Student: The target is the 3-hydroxyacyl-CoA dehydrogenase C-terminal domain-containing protein from Candidatus Lokiarchaeota archaeon: MKHEGKAGLSSQEIYYAIQLNEGCRLLEEGIVTSYKTIDDTMLAGMDLPGPFGPGKRSYEKWSKLLEELSAKSGIKYFQPCELMKSGEFVKMR

The starting antibody Fv, numbered sequentially along each chain, is: VH: EVQLVESGGGLVQPGGSLRLSCAASGFTLSTYAMHWVRQAPGKGLEWVAYIRPNLGLKYYADSVKGRFTISADTSKNTAYLQMNSLRAEDTAVYYCARRNRGYYYPVYALDYWGQGTLVTVSS VL: DIQMTQSPSSLSASVGDRVTITCRASQSITYNLAWYQQKPGKAPKLLIYSADDLGSGVPSRFSGSRSGTDFTLTISSLQPEDFATYYCQQKYDYSSITFGQGTKVEIK

Every structure and effect described here rests on a computed assessment of a predicted interface, not on measurement.

What does heavy p.Arg52Lys/p.Leu57His/p.Tyr104Ser with light p.Ser50Pro do?

Tutor: The modelled interface deteriorates sharply, so the starting design remains the template for further edits. There, heavy Arg52 contacts target Glu28 and Glu82, heavy Leu57 meets target Glu88, and the backbones of heavy Tyr104 and light Ser50 hydrogen-bond to target Arg25 and Lys76, respectively. The variant cannot be placed reliably, and no single edit can be blamed.

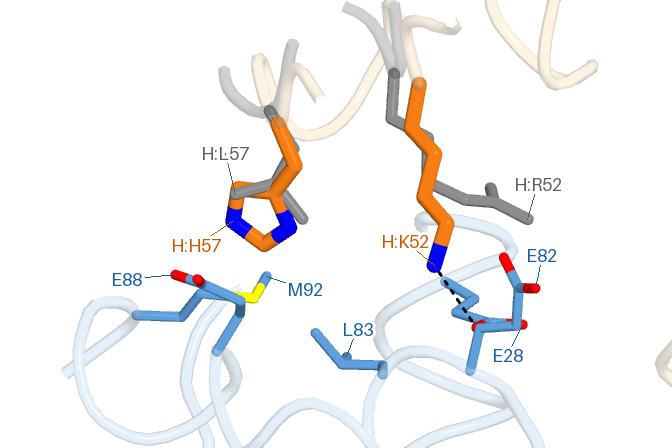
Heavy p.Arg52Lys/p.Leu57His, with old side chains gray, new ones orange, and target residues including Glu28, Glu82 and Glu88 blue. Each close-up shows one of several predicted models, with close polar atoms joined by dashes; the text goes by what most predictions agree on, which may be fewer bonds.

Student: What about heavy p.Leu57Tyr?

Tutor: The modelled interaction gets stronger, and this becomes the template. Leucine rests only against target Glu88. Tyrosine keeps that contact, reaches target Glu82 and Leu83, and hydrogen-bonds to Glu82, while heavy Tyr59 gains a bond to target Glu88. A longer aromatic side chain with a polar tip seems to suit this acidic patch.

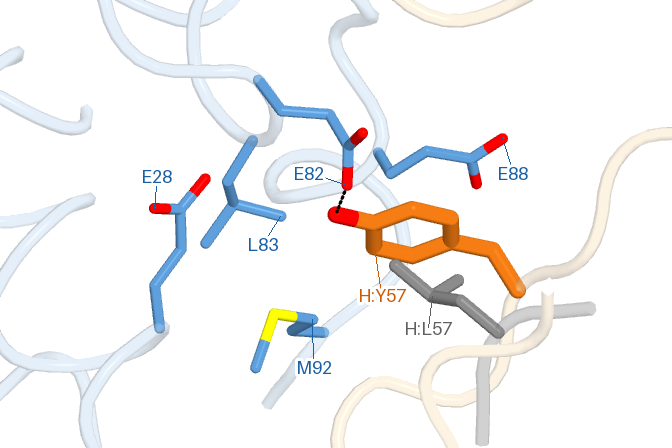
Heavy p.Leu57Tyr beside target Glu82, Leu83 and Glu88.

Student: And heavy p.Leu55Phe?

Tutor: The modelled interaction gets much weaker. This CDR-H2 leucine lies against target Glu28. A bulkier, rigid ring may not fit, though the variant has no dependable pose to confirm that.

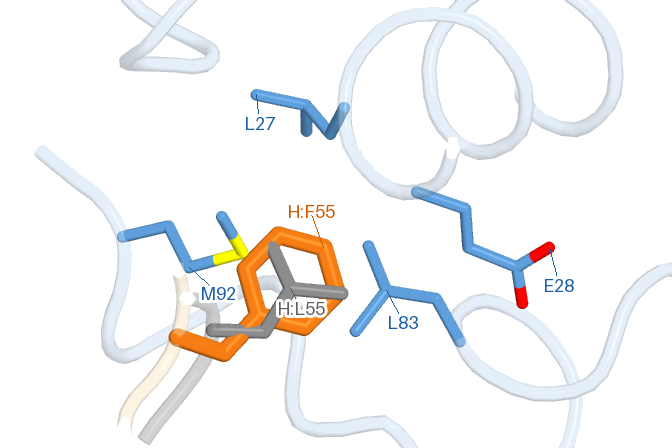
Heavy p.Leu55Phe near target Leu27, Glu28, Leu83 and Met92.

Student: How does heavy p.Tyr59Ile with light p.Tyr31Phe/p.Tyr92Pro/p.Tyr94Gly fare?

Tutor: The modelled interface deteriorates greatly. Light Phe31 still meets target Gly74 and Lys76, but light Pro92 and Gly94 give up CDR-L3's hold on target Glu67 and Ser86 and only graze Lys85. Heavy positions 57 and 59 lose their hydrogen bonds too. Removing both CDR-L3 rings plausibly contributes.

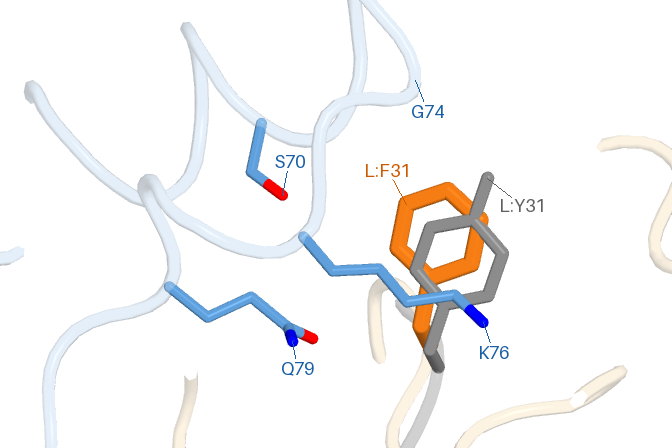
Light p.Tyr31Phe beside target Gly74, Lys76 and Gln79.

Student: What happens with light p.Tyr31Lys?

Tutor: A far weaker modelled interaction results. The CDR-L1 tyrosine covers target Gly74 and Lys76 and hydrogen-bonds to the Gly74 backbone. Lysine's contacts are uncertain, but losing the ring and bringing positive charge near target Lys76 could both hurt.

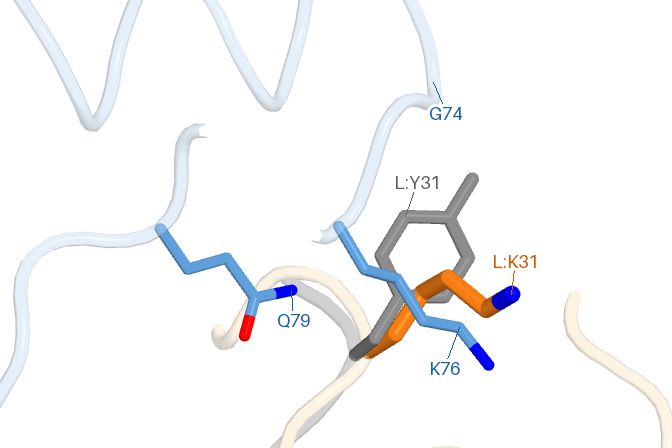
Light p.Tyr31Lys laid onto the template's pose, near target Gly74, Lys76 and Gln79.

Student: And light p.Asp93Gln?

Tutor: The modelled interface deteriorates severely, leaving no trustworthy pose. This CDR-L3 aspartate only brushes target Lys85, so its contacts do not explain the loss.

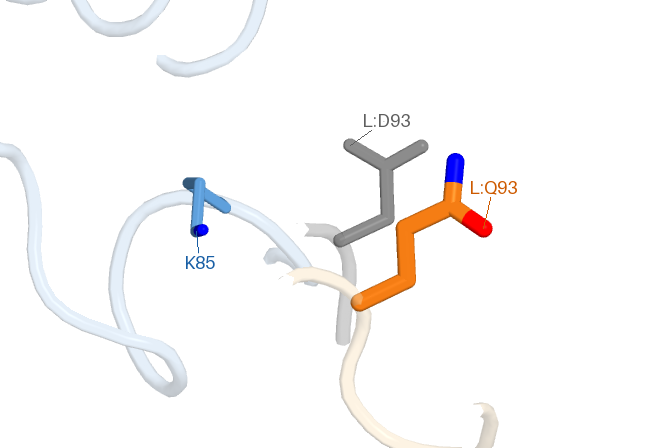
Light p.Asp93Gln near target Lys85.

Student: What does light p.Ser50Arg do?

Tutor: It makes the modelled interaction much weaker. Arginine keeps serine's packing and backbone hydrogen bond with target Lys76, but sets a positive charge beside that lysine, so repulsion is a likely cause. Heavy Pro106 also loses its packing against target Arg25.

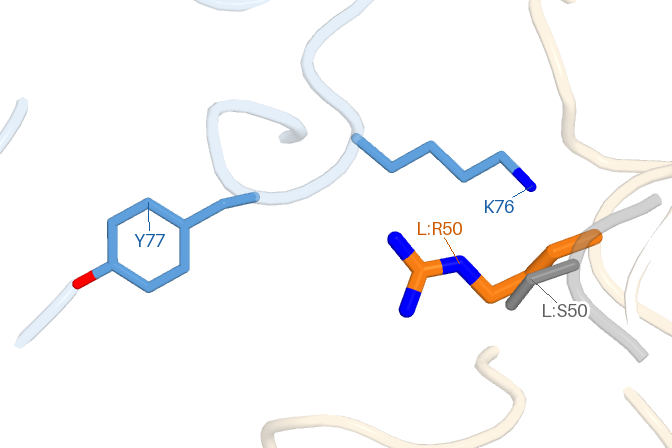
Light p.Ser50Arg beside target Lys76 and Tyr77.

Student: What about heavy p.Arg101Tyr/p.Tyr104Ser/p.Pro106Ile/p.Tyr108Leu?

Tutor: The modelled interface deteriorates markedly. In the template's CDR-H3, Pro106 nestles against target Arg25, Gln79 and Cys81, and heavy Tyr108 holds target Glu82. Neither replacement keeps a stable contact, and heavy Ser104 loses the backbone bond to target Arg25. New contacts, including heavy Tyr101 against target Glu28, apparently cannot compensate.

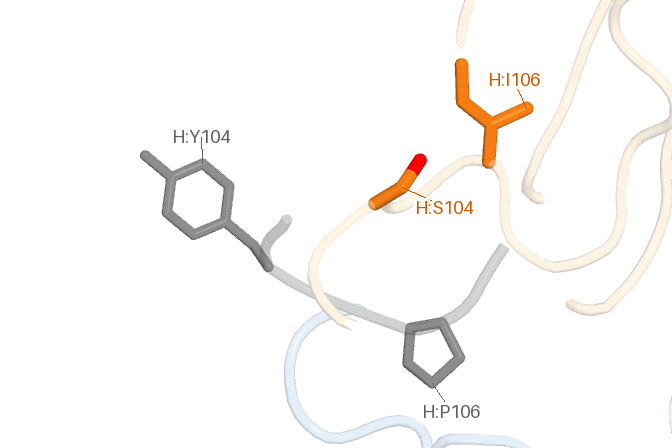
Heavy p.Tyr104Ser/p.Pro106Ile, with the old binder laid onto the new pose and no target residue close enough to draw.

Student: And heavy p.Tyr57Leu/p.Pro106Ser with light p.Tyr92Phe/p.Tyr94Phe?

Tutor: Together they leave the modelled interaction far weaker. Heavy Leu57 no longer reaches target Glu82, and heavy Ser106 merely skims target Gln79. Both light phenylalanines preserve packing, although the hydrogen bond to target Glu67 goes. The heavy edits look more costly, but are not isolated here.

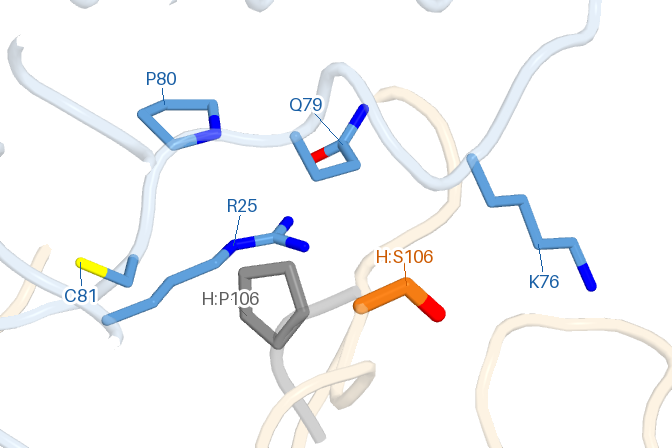
Heavy p.Pro106Ser near target Arg25, Gln79 and Cys81.

Student: How does heavy p.Arg101Pro fare?

Tutor: The modelled interface holds about level, and the template stays. Arginine hardly reaches target Glu29 and proline makes no lasting contact, suggesting that this side chain contributes little. Hydrogen bonds appear elsewhere, to target Gln79 and Pro80, without clear benefit.

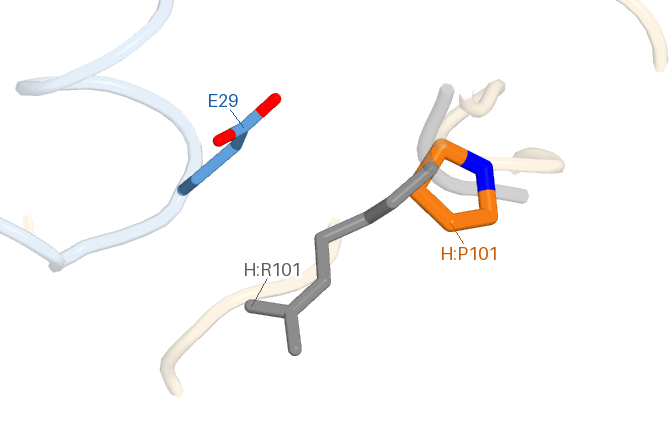
Heavy p.Arg101Pro near target Glu29.

Student: What about heavy p.Tyr105Trp with light p.Thr30Met/p.Tyr92Phe/p.Tyr94Gly?

Tutor: The modelled interaction weakens drastically. In the template, heavy Tyr105 leans on target Lys76, light Thr30 grazes target Gln79, and the two light tyrosines cover target Glu67, Lys85 and Ser86. The variant's placement is too uncertain to show which change matters.

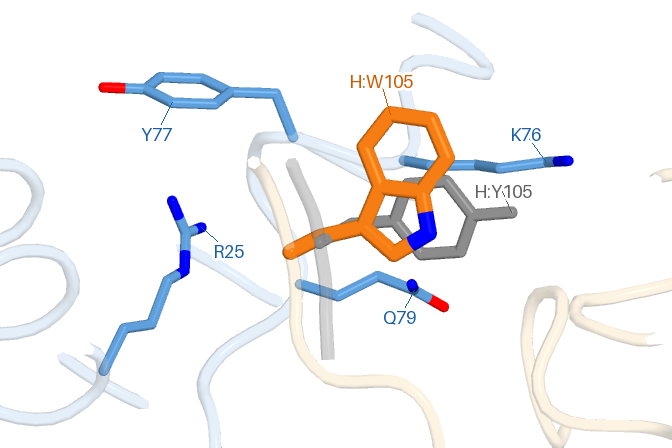
Heavy p.Tyr105Trp near target Arg25, Lys76 and Tyr77.

Student: And heavy p.Arg52Phe/p.Arg101Ser/p.Gly102Asp with light p.Tyr92Ile?

Tutor: The modelled interface deteriorates steeply. Heavy Phe52 still touches target Glu28 but cannot hydrogen-bond to its backbone, light Ile92 loses target Glu67, and contacts around target Glu82 thin out. Gains such as heavy Ser101 bonding to target Glu29 seem insufficient.

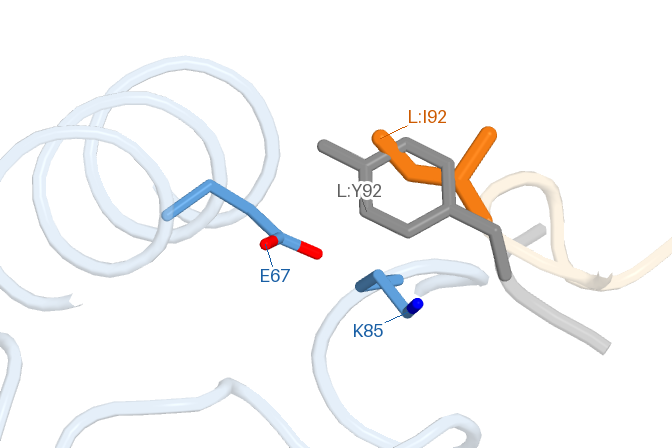
Light p.Tyr92Ile near target Glu67 and Lys85.

Student: What does heavy p.Gly102Leu/p.Tyr105Phe with light p.Tyr31Trp/p.Asp52Tyr do?

Tutor: The modelled interaction gets much weaker, and the antibody sits differently. Heavy Leu102 meets target Ile75 and Phe78, heavy Phe105 leaves target Lys76 for Ile18, Gln19 and Tyr77, and light Trp31 moves off target Gly74. Light Tyr52 replaces a salt bridge to target Lys76 with packing alone. Added hydrophobic bulk appears a poor substitute for the original polar pairings.

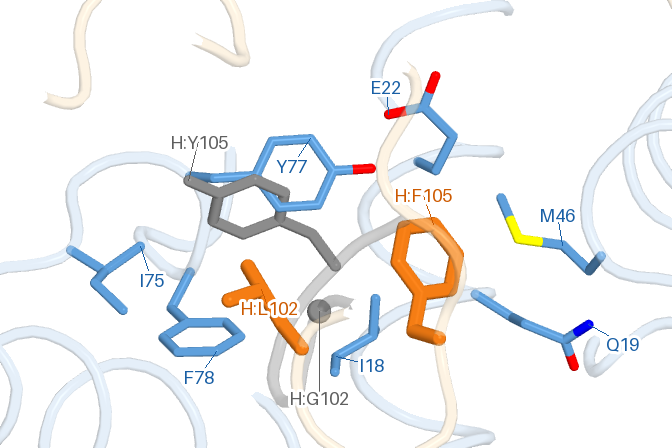
Heavy p.Gly102Leu/p.Tyr105Phe near target Ile18, Ile75, Tyr77 and Phe78, with the old binder laid onto the new pose.

Student: How about heavy p.Tyr59Ile/p.Tyr103Gln with light p.Tyr92Gln/p.Tyr94His?

Tutor: The modelled interaction is about as strong as before, so the template stands. Light Gln92 preserves the hydrogen bonds to target Glu67 and Lys85, light His94 still meets target Ser86, and heavy position 103 remains peripheral. Heavy positions 57 and 59 lose their bonds to target Glu82 and Glu88, suggesting that neither bond is indispensable.

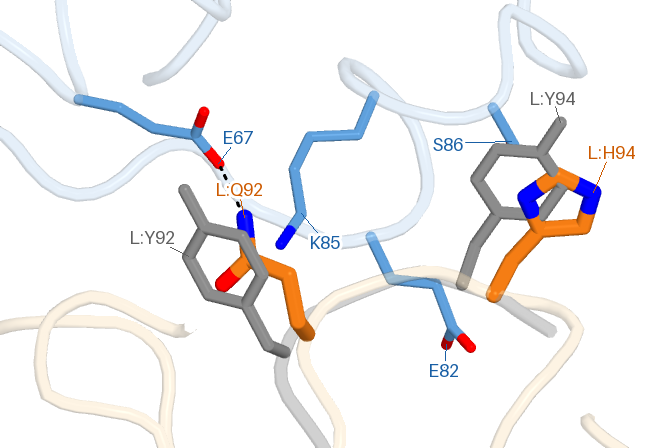
Light p.Tyr92Gln/p.Tyr94His near target Glu67, Lys85 and Ser86.

Student: And heavy p.Tyr104Gln?

Tutor: Little changes in the modelled interface, and the edit is not kept. Both residues hydrogen-bond to target Arg25 through their backbone, which probably explains the tolerance.

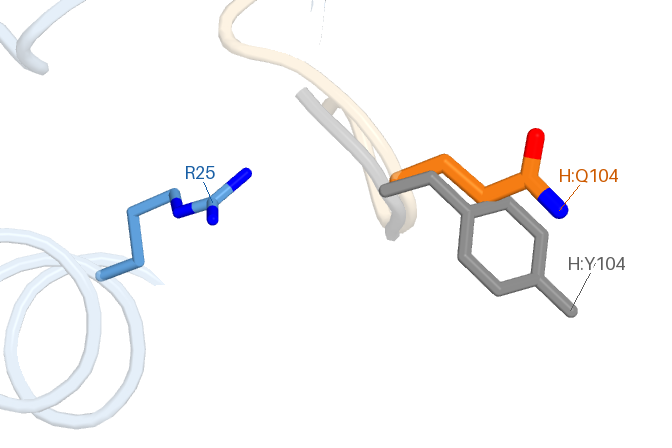
Heavy p.Tyr104Gln beside target Arg25.

Student: What happens with heavy p.Gly102Ser/p.Tyr104Arg and light p.Lys91Ser/p.Tyr92Phe?

Tutor: The modelled interface improves, and all four edits enter the template. The backbone bond to target Arg25 passes from heavy position 104 to Ser102. Light Ser91 gives up a salt bridge to target Glu82, while light Phe92 rests on target Glu67 without tyrosine's hydrogen bond. Elsewhere, heavy Tyr108 gains a bond to target Glu28 as heavy Arg52 loses one, and light Asn32 bonds to target Gln79. The loops may settle better overall, but no edit earns individual credit.

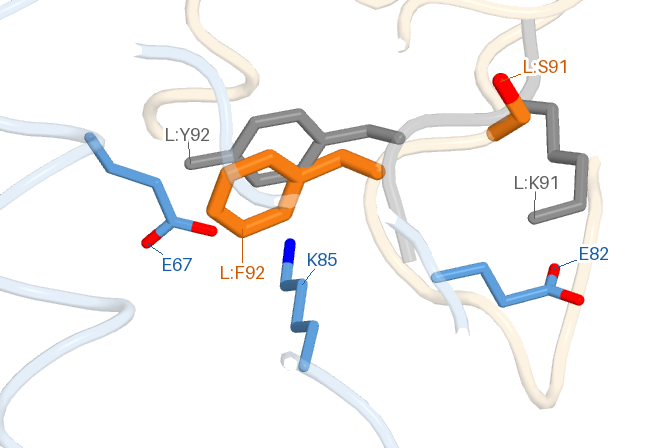
Light p.Lys91Ser/p.Tyr92Phe near target Glu67, Glu82 and Lys85.

Student: And heavy p.Tyr57Leu/p.Arg104Tyr with light p.Thr30Ser/p.Tyr94Phe?

Tutor: The modelled interaction becomes far weaker. Heavy Leu57 loses target Glu82, light Ser30 loses the hydrogen bond to target Gln79, and light Phe94 loses target Ser86. Heavy position 104 makes only glancing contact either way. The result fits a preference for heavy Tyr57, though the other edits may contribute.

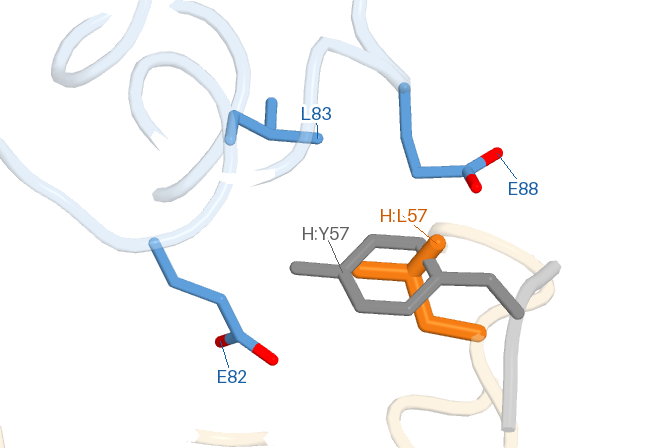
Heavy p.Tyr57Leu beside target Glu82, Leu83 and Glu88.

Student: Which design comes out best, and what does this target want?

Tutor: The best carries heavy p.Leu57Tyr/p.Gly102Ser/p.Tyr104Arg and light p.Lys91Ser/p.Tyr92Phe. Its modelled interface is greatly improved over the start and is predicted with moderate confidence: VH: EVQLVESGGGLVQPGGSLRLSCAASGFTLSTYAMHWVRQAPGKGLEWVAYIRPNLGYKYYADSVKGRFTISADTSKNTAYLQMNSLRAEDTAVYYCARRNRSYRYPVYALDYWGQGTLVTVSS VL: DIQMTQSPSSLSASVGDRVTITCRASQSITYNLAWYQQKPGKAPKLLIYSADDLGSGVPSRFSGSRSGTDFTLTISSLQPEDFATYYCQQSFDYSSITFGQGTKVEIK

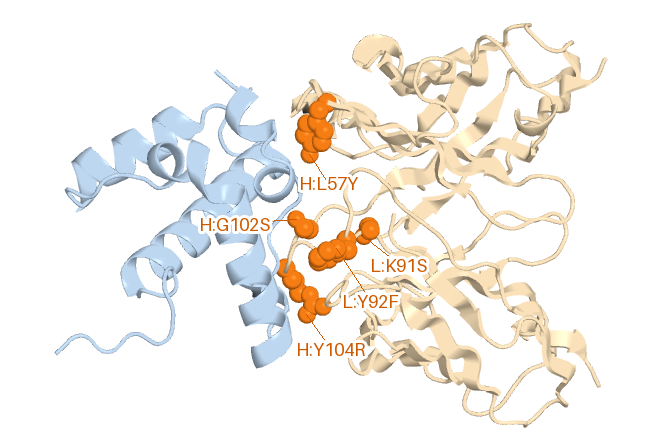
The whole final complex, with the target pale blue, the binder pale orange and the changed side chains as orange spheres.

The predictions favor tyrosines and arginines around target Glu28, Glu82 and Glu88, supplied by heavy Tyr50, Arg52, Tyr57, Arg99 and Tyr108. Of these, only Tyr57 has its benefit shown by a single edit. Target Lys76 is best surrounded by rings and negative charge: heavy Tyr105 and light Tyr31, Asp52 and Asp53, with small, neutral light Ser50 alongside.

They also favor keeping heavy Pro106 against target Arg25, Gln79 and Cys81, and side chains at light positions 92 and 94 that reach target Glu67 and Ser86, although that evidence comes from combined edits. Heavy positions 101 and 104 appear more forgiving. The clearest things to avoid are positive charge at light position 31 or 50, phenylalanine in place of heavy Leu55, and glutamine in place of light Asp93.